# Nanobody design against a mycobacterial TrmB-domain protein

The target was a transcription regulator TrmB N-terminal domain-containing protein from an unclassified Mycobacterium; the sequence used may be a single domain.

Target sequence: MSVNGLSPQDIAMAVLCCADGPLSTRALTERINVNREPVLTHERVYDALLELHRRGLVERRKSGRQAYWHVDYWQADAYWESVDRDAQVEVGDSH

Starting nanobody (VHH, 113 residues): DVQLQASGGGSVQAGGSLRLSCVASQNINTFYYMGWYRQVPGSQRERVALIYRDNSKYAGSVEGRFTISRDNAKNSIYLQMNNLKPEDSAVYYCRASNPRAYWGQGTQVTVSS

Predicted structure:
Amino acid sequence: MSVNGLSPQDIAMAVLCCADGPLSTRALTERINVNREPVLTHERVYDALLELHRRGLVERRKSGRQAYWHVDYWQADAYWESVDRDAQVEVGDSH
Amino acid sequence: DVQLQASGGGSVQAGGSLRLSCVASQNINTFYYMGWYRQVPGSQRERVALIYRDNSKYAGSVEGRFTISRDNAKNSIYLQMNNLKPEDSAVYYCRASNPRAYWGQGTQVTVSS
Repeated sequence: MSVNGLSPQDIAMAVLCCADGPLSTRALTERINVNREPVLTHERVYDALLELHRRGLVERRKSGRQAYWHVDYWQADAYWESVDRDAQVEVGDSH
Repeated sequence: DVQLQASGGGSVQAGGSLRLSCVASQNINTFYYMGWYRQVPGSQRERVALIYRDNSKYAGSVEGRFTISRDNAKNSIYLQMNNLKPEDSAVYYCRASNPRAYWGQGTQVTVSS
């Protein structure tokens, strides 16, 4: 849905990579939606975060009734390297 | 249109030191992180070091010997490589992420026995 072709997972990773510490799903959703149309719902952001967590790319900590999310930038770089490898394959097939 | 220019490679005997530099064409604070990768012919490119703000991480094979640093005023990052070993010989690449990767041209490091 991103104008730049980024998936909700890509967008969440980008925001988490720049955060100074763990973010709640609400705080992350608010940051994602700054100057964004259409907005991503809290539910869509949460689903993206759960998938990133399943993949081992983000850490989740529960504090009471909220989940807090954190990314290790070494693992985030592996994520972006994977995205870059796919792009390099497509570019290598240039017209 | 991000451009990264890496330099500082060369030939050195084992136990020696080299310092690599990478200058970016834009303010490096706009990247999520920057780093150094290396590649030996016939192998996949491997991550060597990453820096995000004042935090750094290293591949286990170089930890304690290599130091990544940044200078925001010069839009640059550096890799200080000490106690070099023959297995450190590779082409070294500067990387920046936003979130797509931008790569510098490689600089050759050759460590002889």

The target site was mostly helical, combining small residues (A14, C17, C18), aromatics (Y73, W74, W80) and acids (D77, E81, D84), with A19 and D20 in a loop. Numbering is sequential along each chain and follows no antibody scheme.

Nothing was measured: all structures and binding outcomes were computed. Each step mutated the parent sequence, meaning the best design up to that point.

## 1. S97→R

S97→R was predicted to be highly beneficial for binding, relative to the starting sequence. In CDR3, serine had only grazed target W80. Arginine lay against target W80 and E81 and formed salt bridges with E81 and D84, so both its reach and its charge probably helped. The backbone of binder A101 also gained a hydrogen bond to target D84. This variant became the parent sequence.

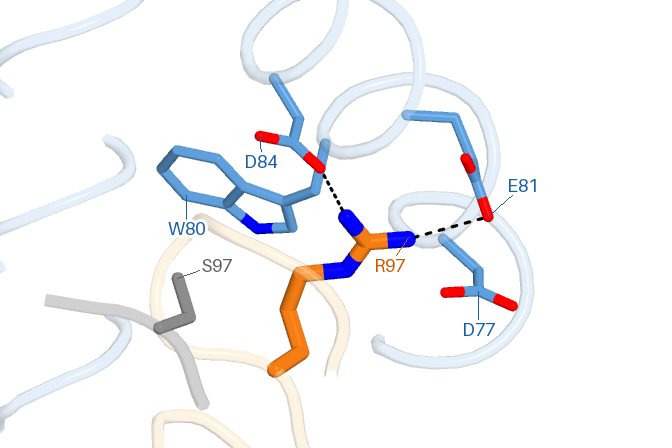
S97→R with target D77, W80, E81 and D84; the old side chain is gray, the new one orange and target residues blue. Dashes in these pictures mark polar contacts in a single prediction; a bond that most other predictions lack is treated as absent in the text.

## 2. Y32→F

The Y32→F variant was modelled as neither stronger nor weaker than the parent sequence, and was not kept. The CDR1 ring still touched target C17, C18 and W80 and added A14, suggesting that the hydroxyl was dispensable on this largely nonpolar patch.

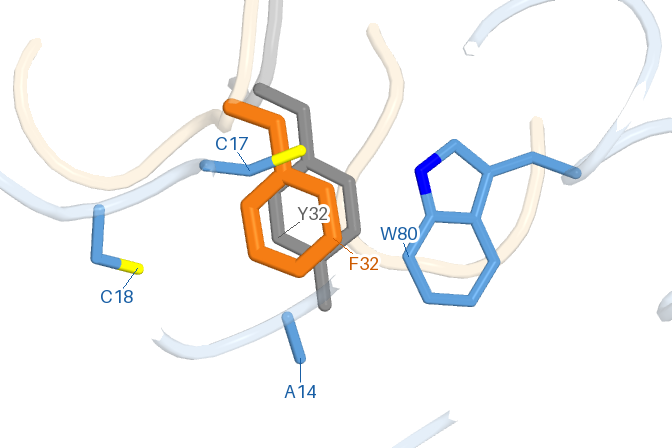
Y32→F with target A14, C17, C18 and W80.

## 3. Y33→M

With Y33→M, predicted affinity fell far below that of the parent sequence. This CDR1 tyrosine had contacted target Y73, D77 and W80 and hydrogen-bonded to D77. Methionine, lacking both ring and hydroxyl, retained only the packing against D77.

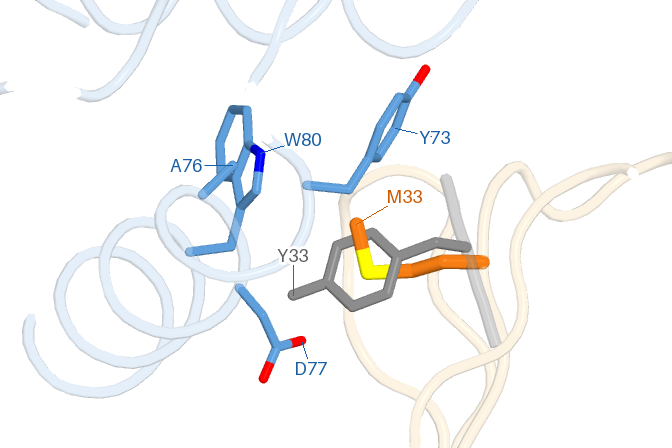
Y33→M with target Y73, A76, D77 and W80.

## 4. Y33→L + R97→T

After Y33→L + R97→T, the binder showed a large computed loss in affinity against the parent sequence. The pair removed the groups that had bonded to target D77, E81 and D84. The variant could not be placed reliably on the target, leaving its contacts and each mutation's share unknown.

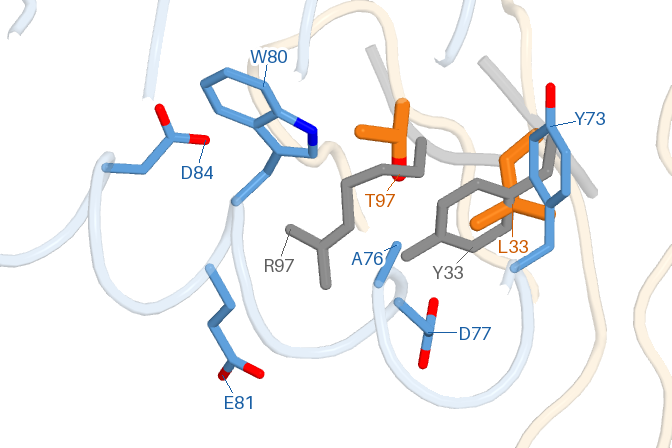
Y33→L + R97→T with target Y73, A76, D77, W80, E81 and D84.

## 5. Y52→R + R95→P

In a word, the prediction for Y52→R + R95→P was worse. In CDR2, R52 kept the contact with target Y73 and added a hydrogen bond to the target A19 backbone. In CDR3, proline lost the salt bridges to target D77 and E81, a plausible cause that was not tested separately.

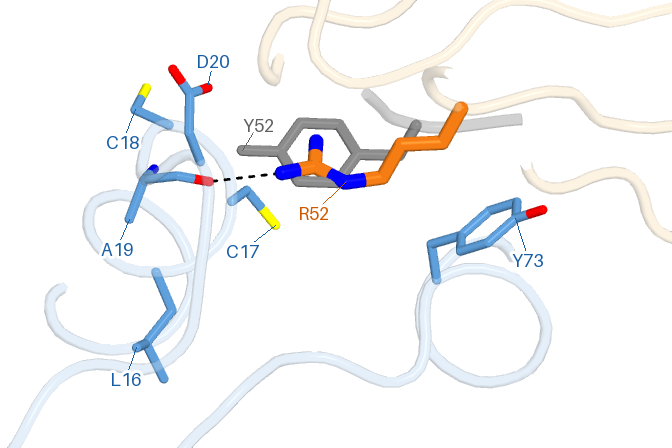
Y52→R with target L16, C17, C18, A19, D20 and Y73.

## 6. S56→T + R97→S

Carrying S56→T + R97→S, the nanobody was expected to bind less readily than the parent sequence. CDR2 position 56 made no stable contact before or after. Serine at 97 gave up target W80, E81 and D84, and the binder shifted on the target. Given step 1, this reversion was the likelier cause.

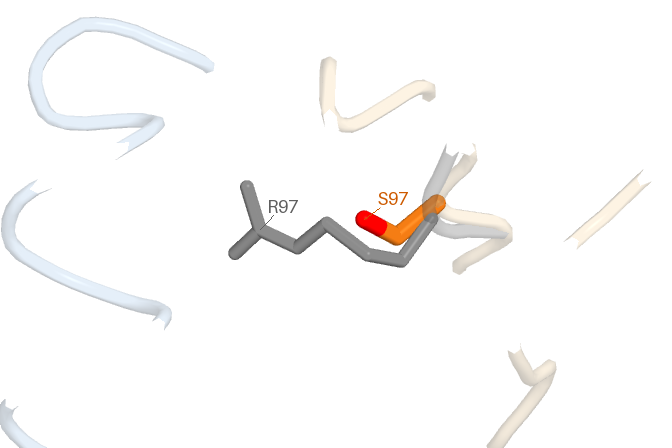
R97→S, with the old binder laid onto the new pose and no target residue near enough to draw.

## 7. A59→W

A59→W was predicted to be highly detrimental to binding, relative to the parent sequence. The small CDR2 alanine had rested against target W74. An indole may have been too bulky there, but no dependable bound structure emerged to confirm this.

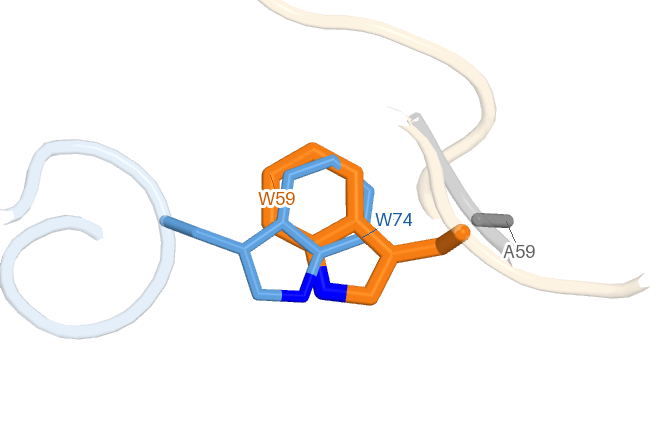
A59→W laid onto the earlier design's pose, with target W74.

## 8. Y33→N

Built from the parent sequence, the Y33→N variant was modelled as the weaker binder. Asparagine only brushed target Y73 and D77, losing the W80 contact and the hydrogen bond to D77. A short polar side chain apparently could not replace tyrosine, despite new hydrogen bonds elsewhere.

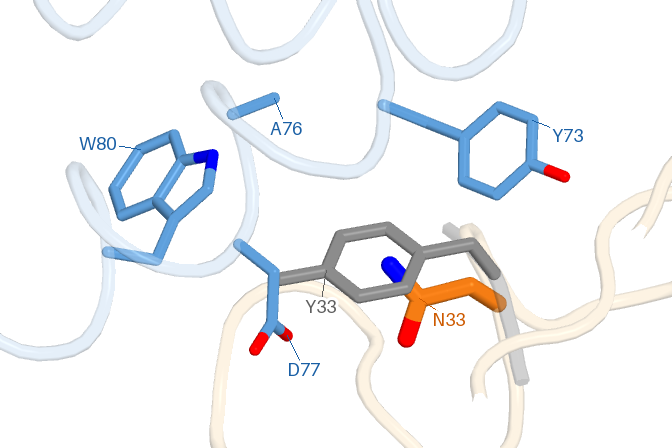
Y33→N with target Y73, A76, D77 and W80.

## 9. L50→V

With L50→V, predicted affinity was lower than for the parent sequence. Both side chains touched target W74 from CDR2, although the shorter valine may have fitted less snugly. Binder R97 also stopped packing against target E81.

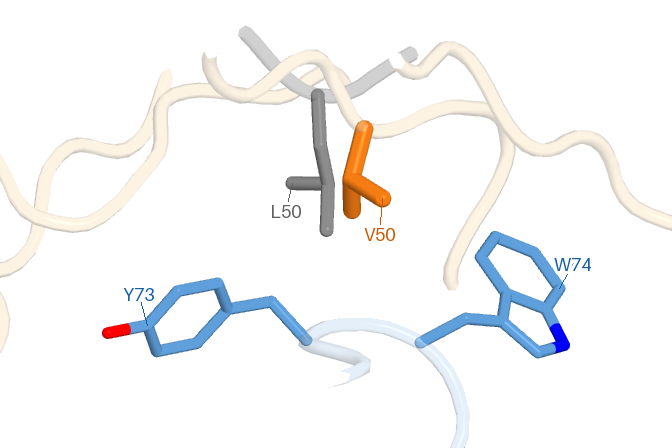
L50→V with target Y73 and W74.

## 10. L50→I

After L50→I, the binder showed a computed loss in affinity against the parent sequence. Isoleucine kept target W74 and added Y73, so the contacts did not explain the loss. Valine and isoleucine both branch at the β-carbon, a shape this position may tolerate poorly.

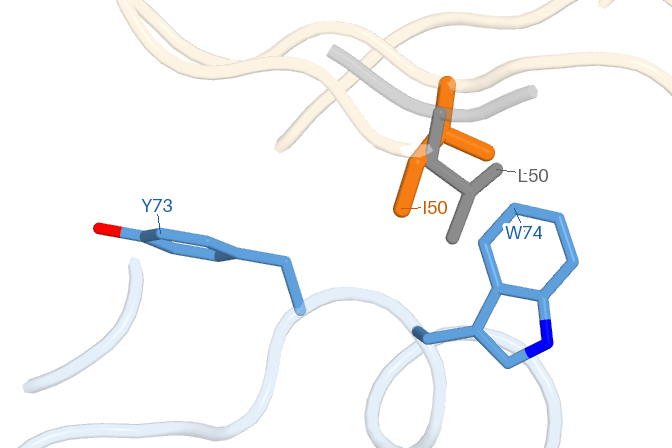
L50→I with target Y73 and W74.

## 11. R97→I

The one-word prediction for R97→I was worse. Isoleucine preserved the parent sequence's packing against target W80 but could not form salt bridges with E81 and D84. Nonpolar contact alone therefore seemed insufficient to match arginine.

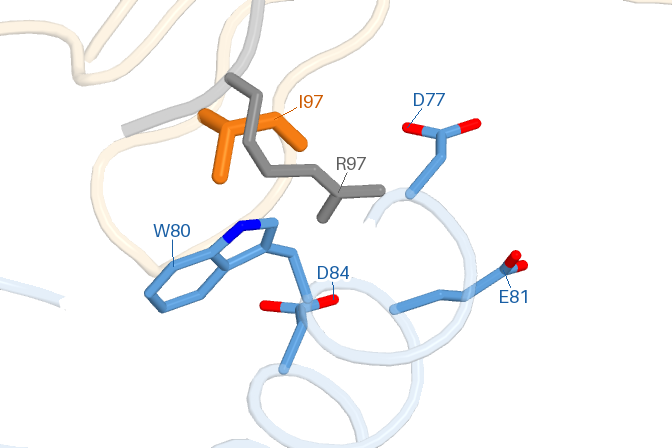
R97→I with target D77, W80, E81 and D84.

## 12. Y32→R

Carrying Y32→R, the nanobody was expected to bind far less readily than the parent sequence. Arginine kept target W80 but left C17 and C18, while binder P99, R100 and A101 lost contacts with target W80 or D84. A flexible, charged side chain probably suited the cysteine patch poorly.

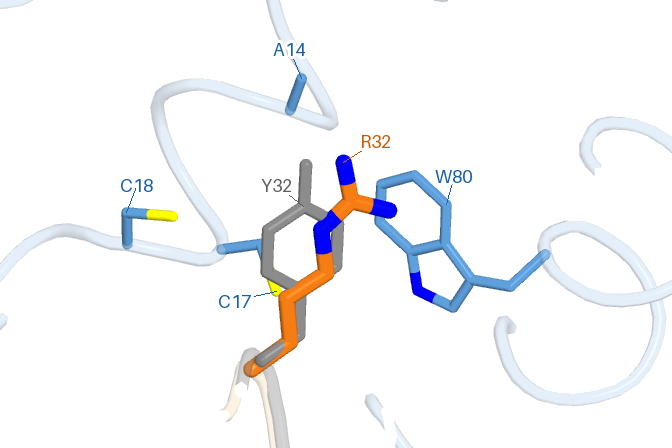
Y32→R with target A14, C17, C18 and W80.

## 13. Y32→F + Y58→E

Y32→F + Y58→E was predicted to be neutral for binding, and the parent sequence stood. Binder F32 again added target A14, while CDR2 position 58 only skimmed target W74 with either side chain. The salt bridge from binder K57 to target D72 disappeared without an evident net cost.

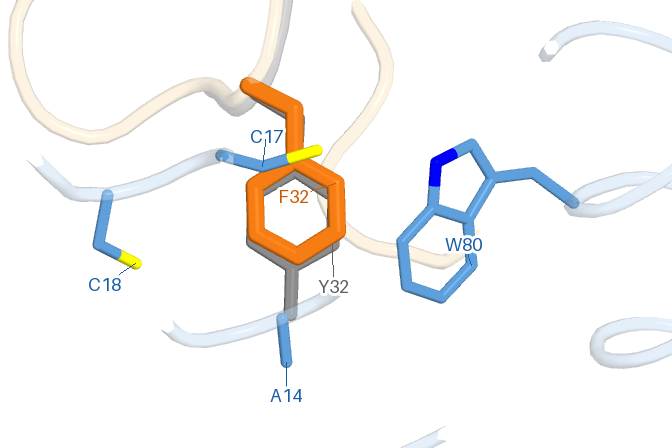
Y32→F with target A14, C17, C18 and W80.

## 14. Y32→P + Y52→F

The Y32→P + Y52→F variant was modelled as a much weaker binder than the parent sequence. Binder F52 still met target Y73, while P32 kept target C17 and C18 but lost W80. Neighboring binder Y33 lost its hold on target D77 and W80. Proline may have distorted CDR1, though neither mutation was tried alone.

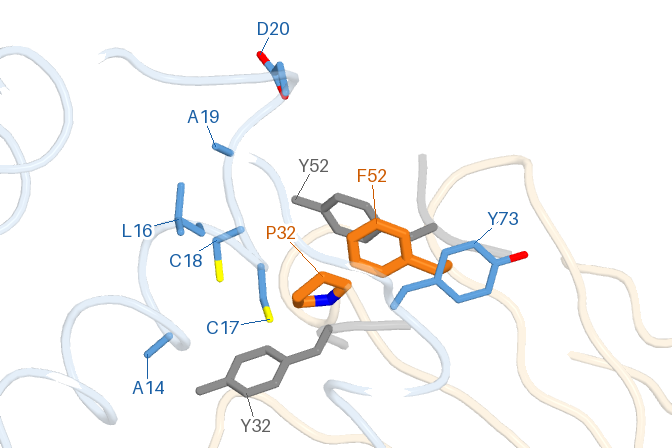
Y32→P + Y52→F with target A14, L16, C17, C18, A19, D20 and Y73.

## 15. K57→D

With K57→D, predicted affinity rose above that of the parent sequence. This CDR2 position stayed against target W74 but exchanged a salt bridge with target D72 for a close approach of like charges, which is normally unfavorable. Binder R47 regained packing against target D77, but the contacts did not clearly explain the gain. The new parent sequence carried S97→R + K57→D.

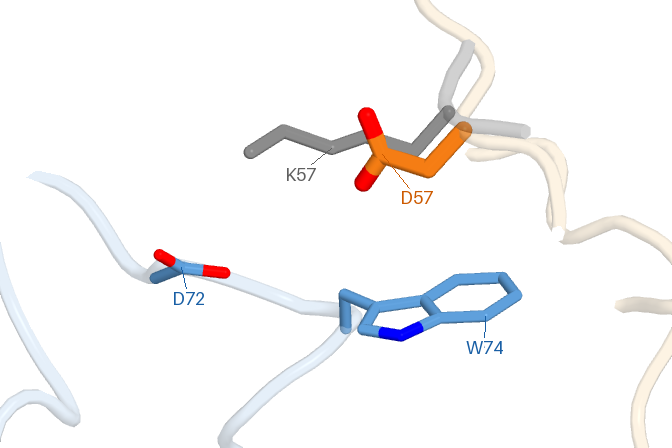
K57→D with target D72 and W74.

## 16. Y32→F + P99→L

After Y32→F + P99→L, the binder showed a computed gain in affinity over the parent sequence. Binder F32 added target A14; in CDR3, leucine kept target W80 and dropped proline's contact with target M1. Binder D57 no longer sat close to target D72. Because Y32→F had been neutral earlier, leucine may have made the difference, but it was never tested alone. Both mutations were carried forward.

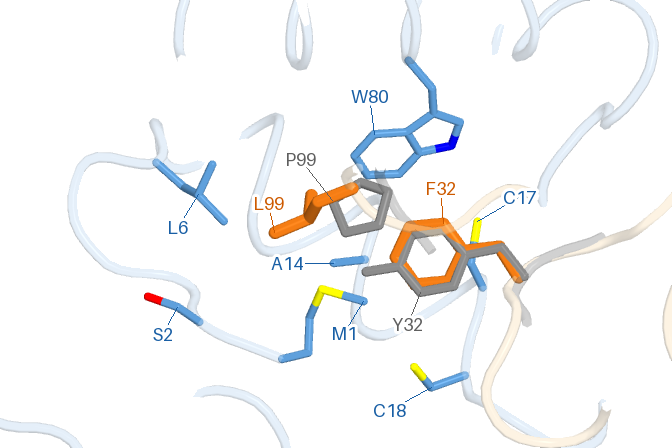
Y32→F + P99→L with target M1, S2, L6, A14, C17, C18 and W80.

## 17. Y52→Q + R95→K

Summed up in a word, the prediction for Y52→Q + R95→K was worse. Binder Q52 still touched target Y73, and K95 retained the salt bridges to target D77 and E81, but binder A101 lost its backbone hydrogen bond to target D84. Either the parent sequence's aromatic ring or its guanidinium group may have fitted better; the two effects could not be separated.

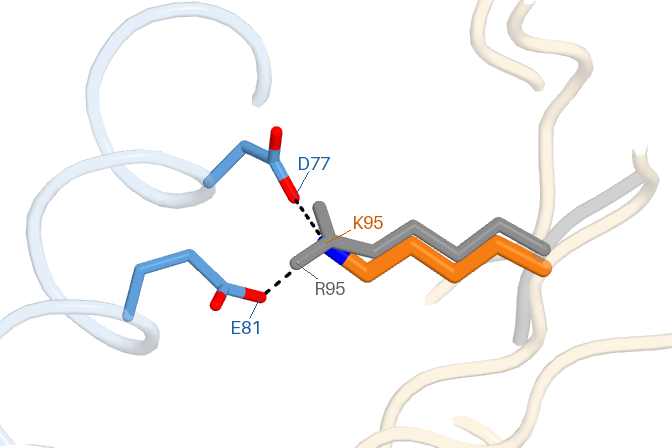
R95→K with target D77 and E81.

## Final design and target preferences

The best design came from step 16 and carried Y32→F + K57→D + S97→R + P99→L. It was predicted to bind far better than the start, with a confidently modelled interface.

Final sequence: DVQLQASGGGSVQAGGSLRLSCVASQNINTFFYMGWYRQVPGSQRERVALIYRDNSDYAGSVEGRFTISRDNAKNSIYLQMNNLKPEDSAVYYCRARNLRAYWGQGTQVTVSS

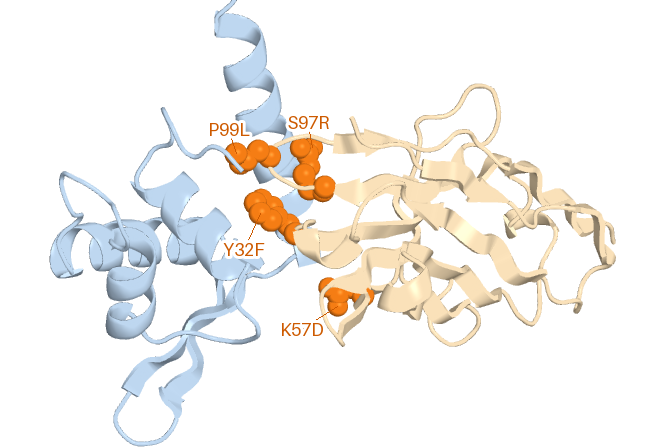
The final complex, with the target pale blue, the binder pale orange and side chains that differ from the start as orange spheres.

The predictions favored arginines facing the target's acidic helix: binder R97 for target E81 and D84 and, on evidence from paired mutations only, binder R95 for target D77 and E81. Binder Y37 and R47 in the framework, and R100 and A101 in CDR3, also engaged these acids but were never varied.

In CDR1 they favored aromatic rings: tyrosine or phenylalanine at 32 against target C17, C18 and W80, and tyrosine at 33 to span target Y73 and W80 while hydrogen-bonding to D77. Around target W74, they preferred binder L50, a small A59, and aspartate over lysine at 57. Binder L99, against target W80, was favored in combination with F32.

The changes to avoid, by these predictions, were loss of either CDR1 ring, β-branching at 50, tryptophan at 59 and uncharged side chains at 97.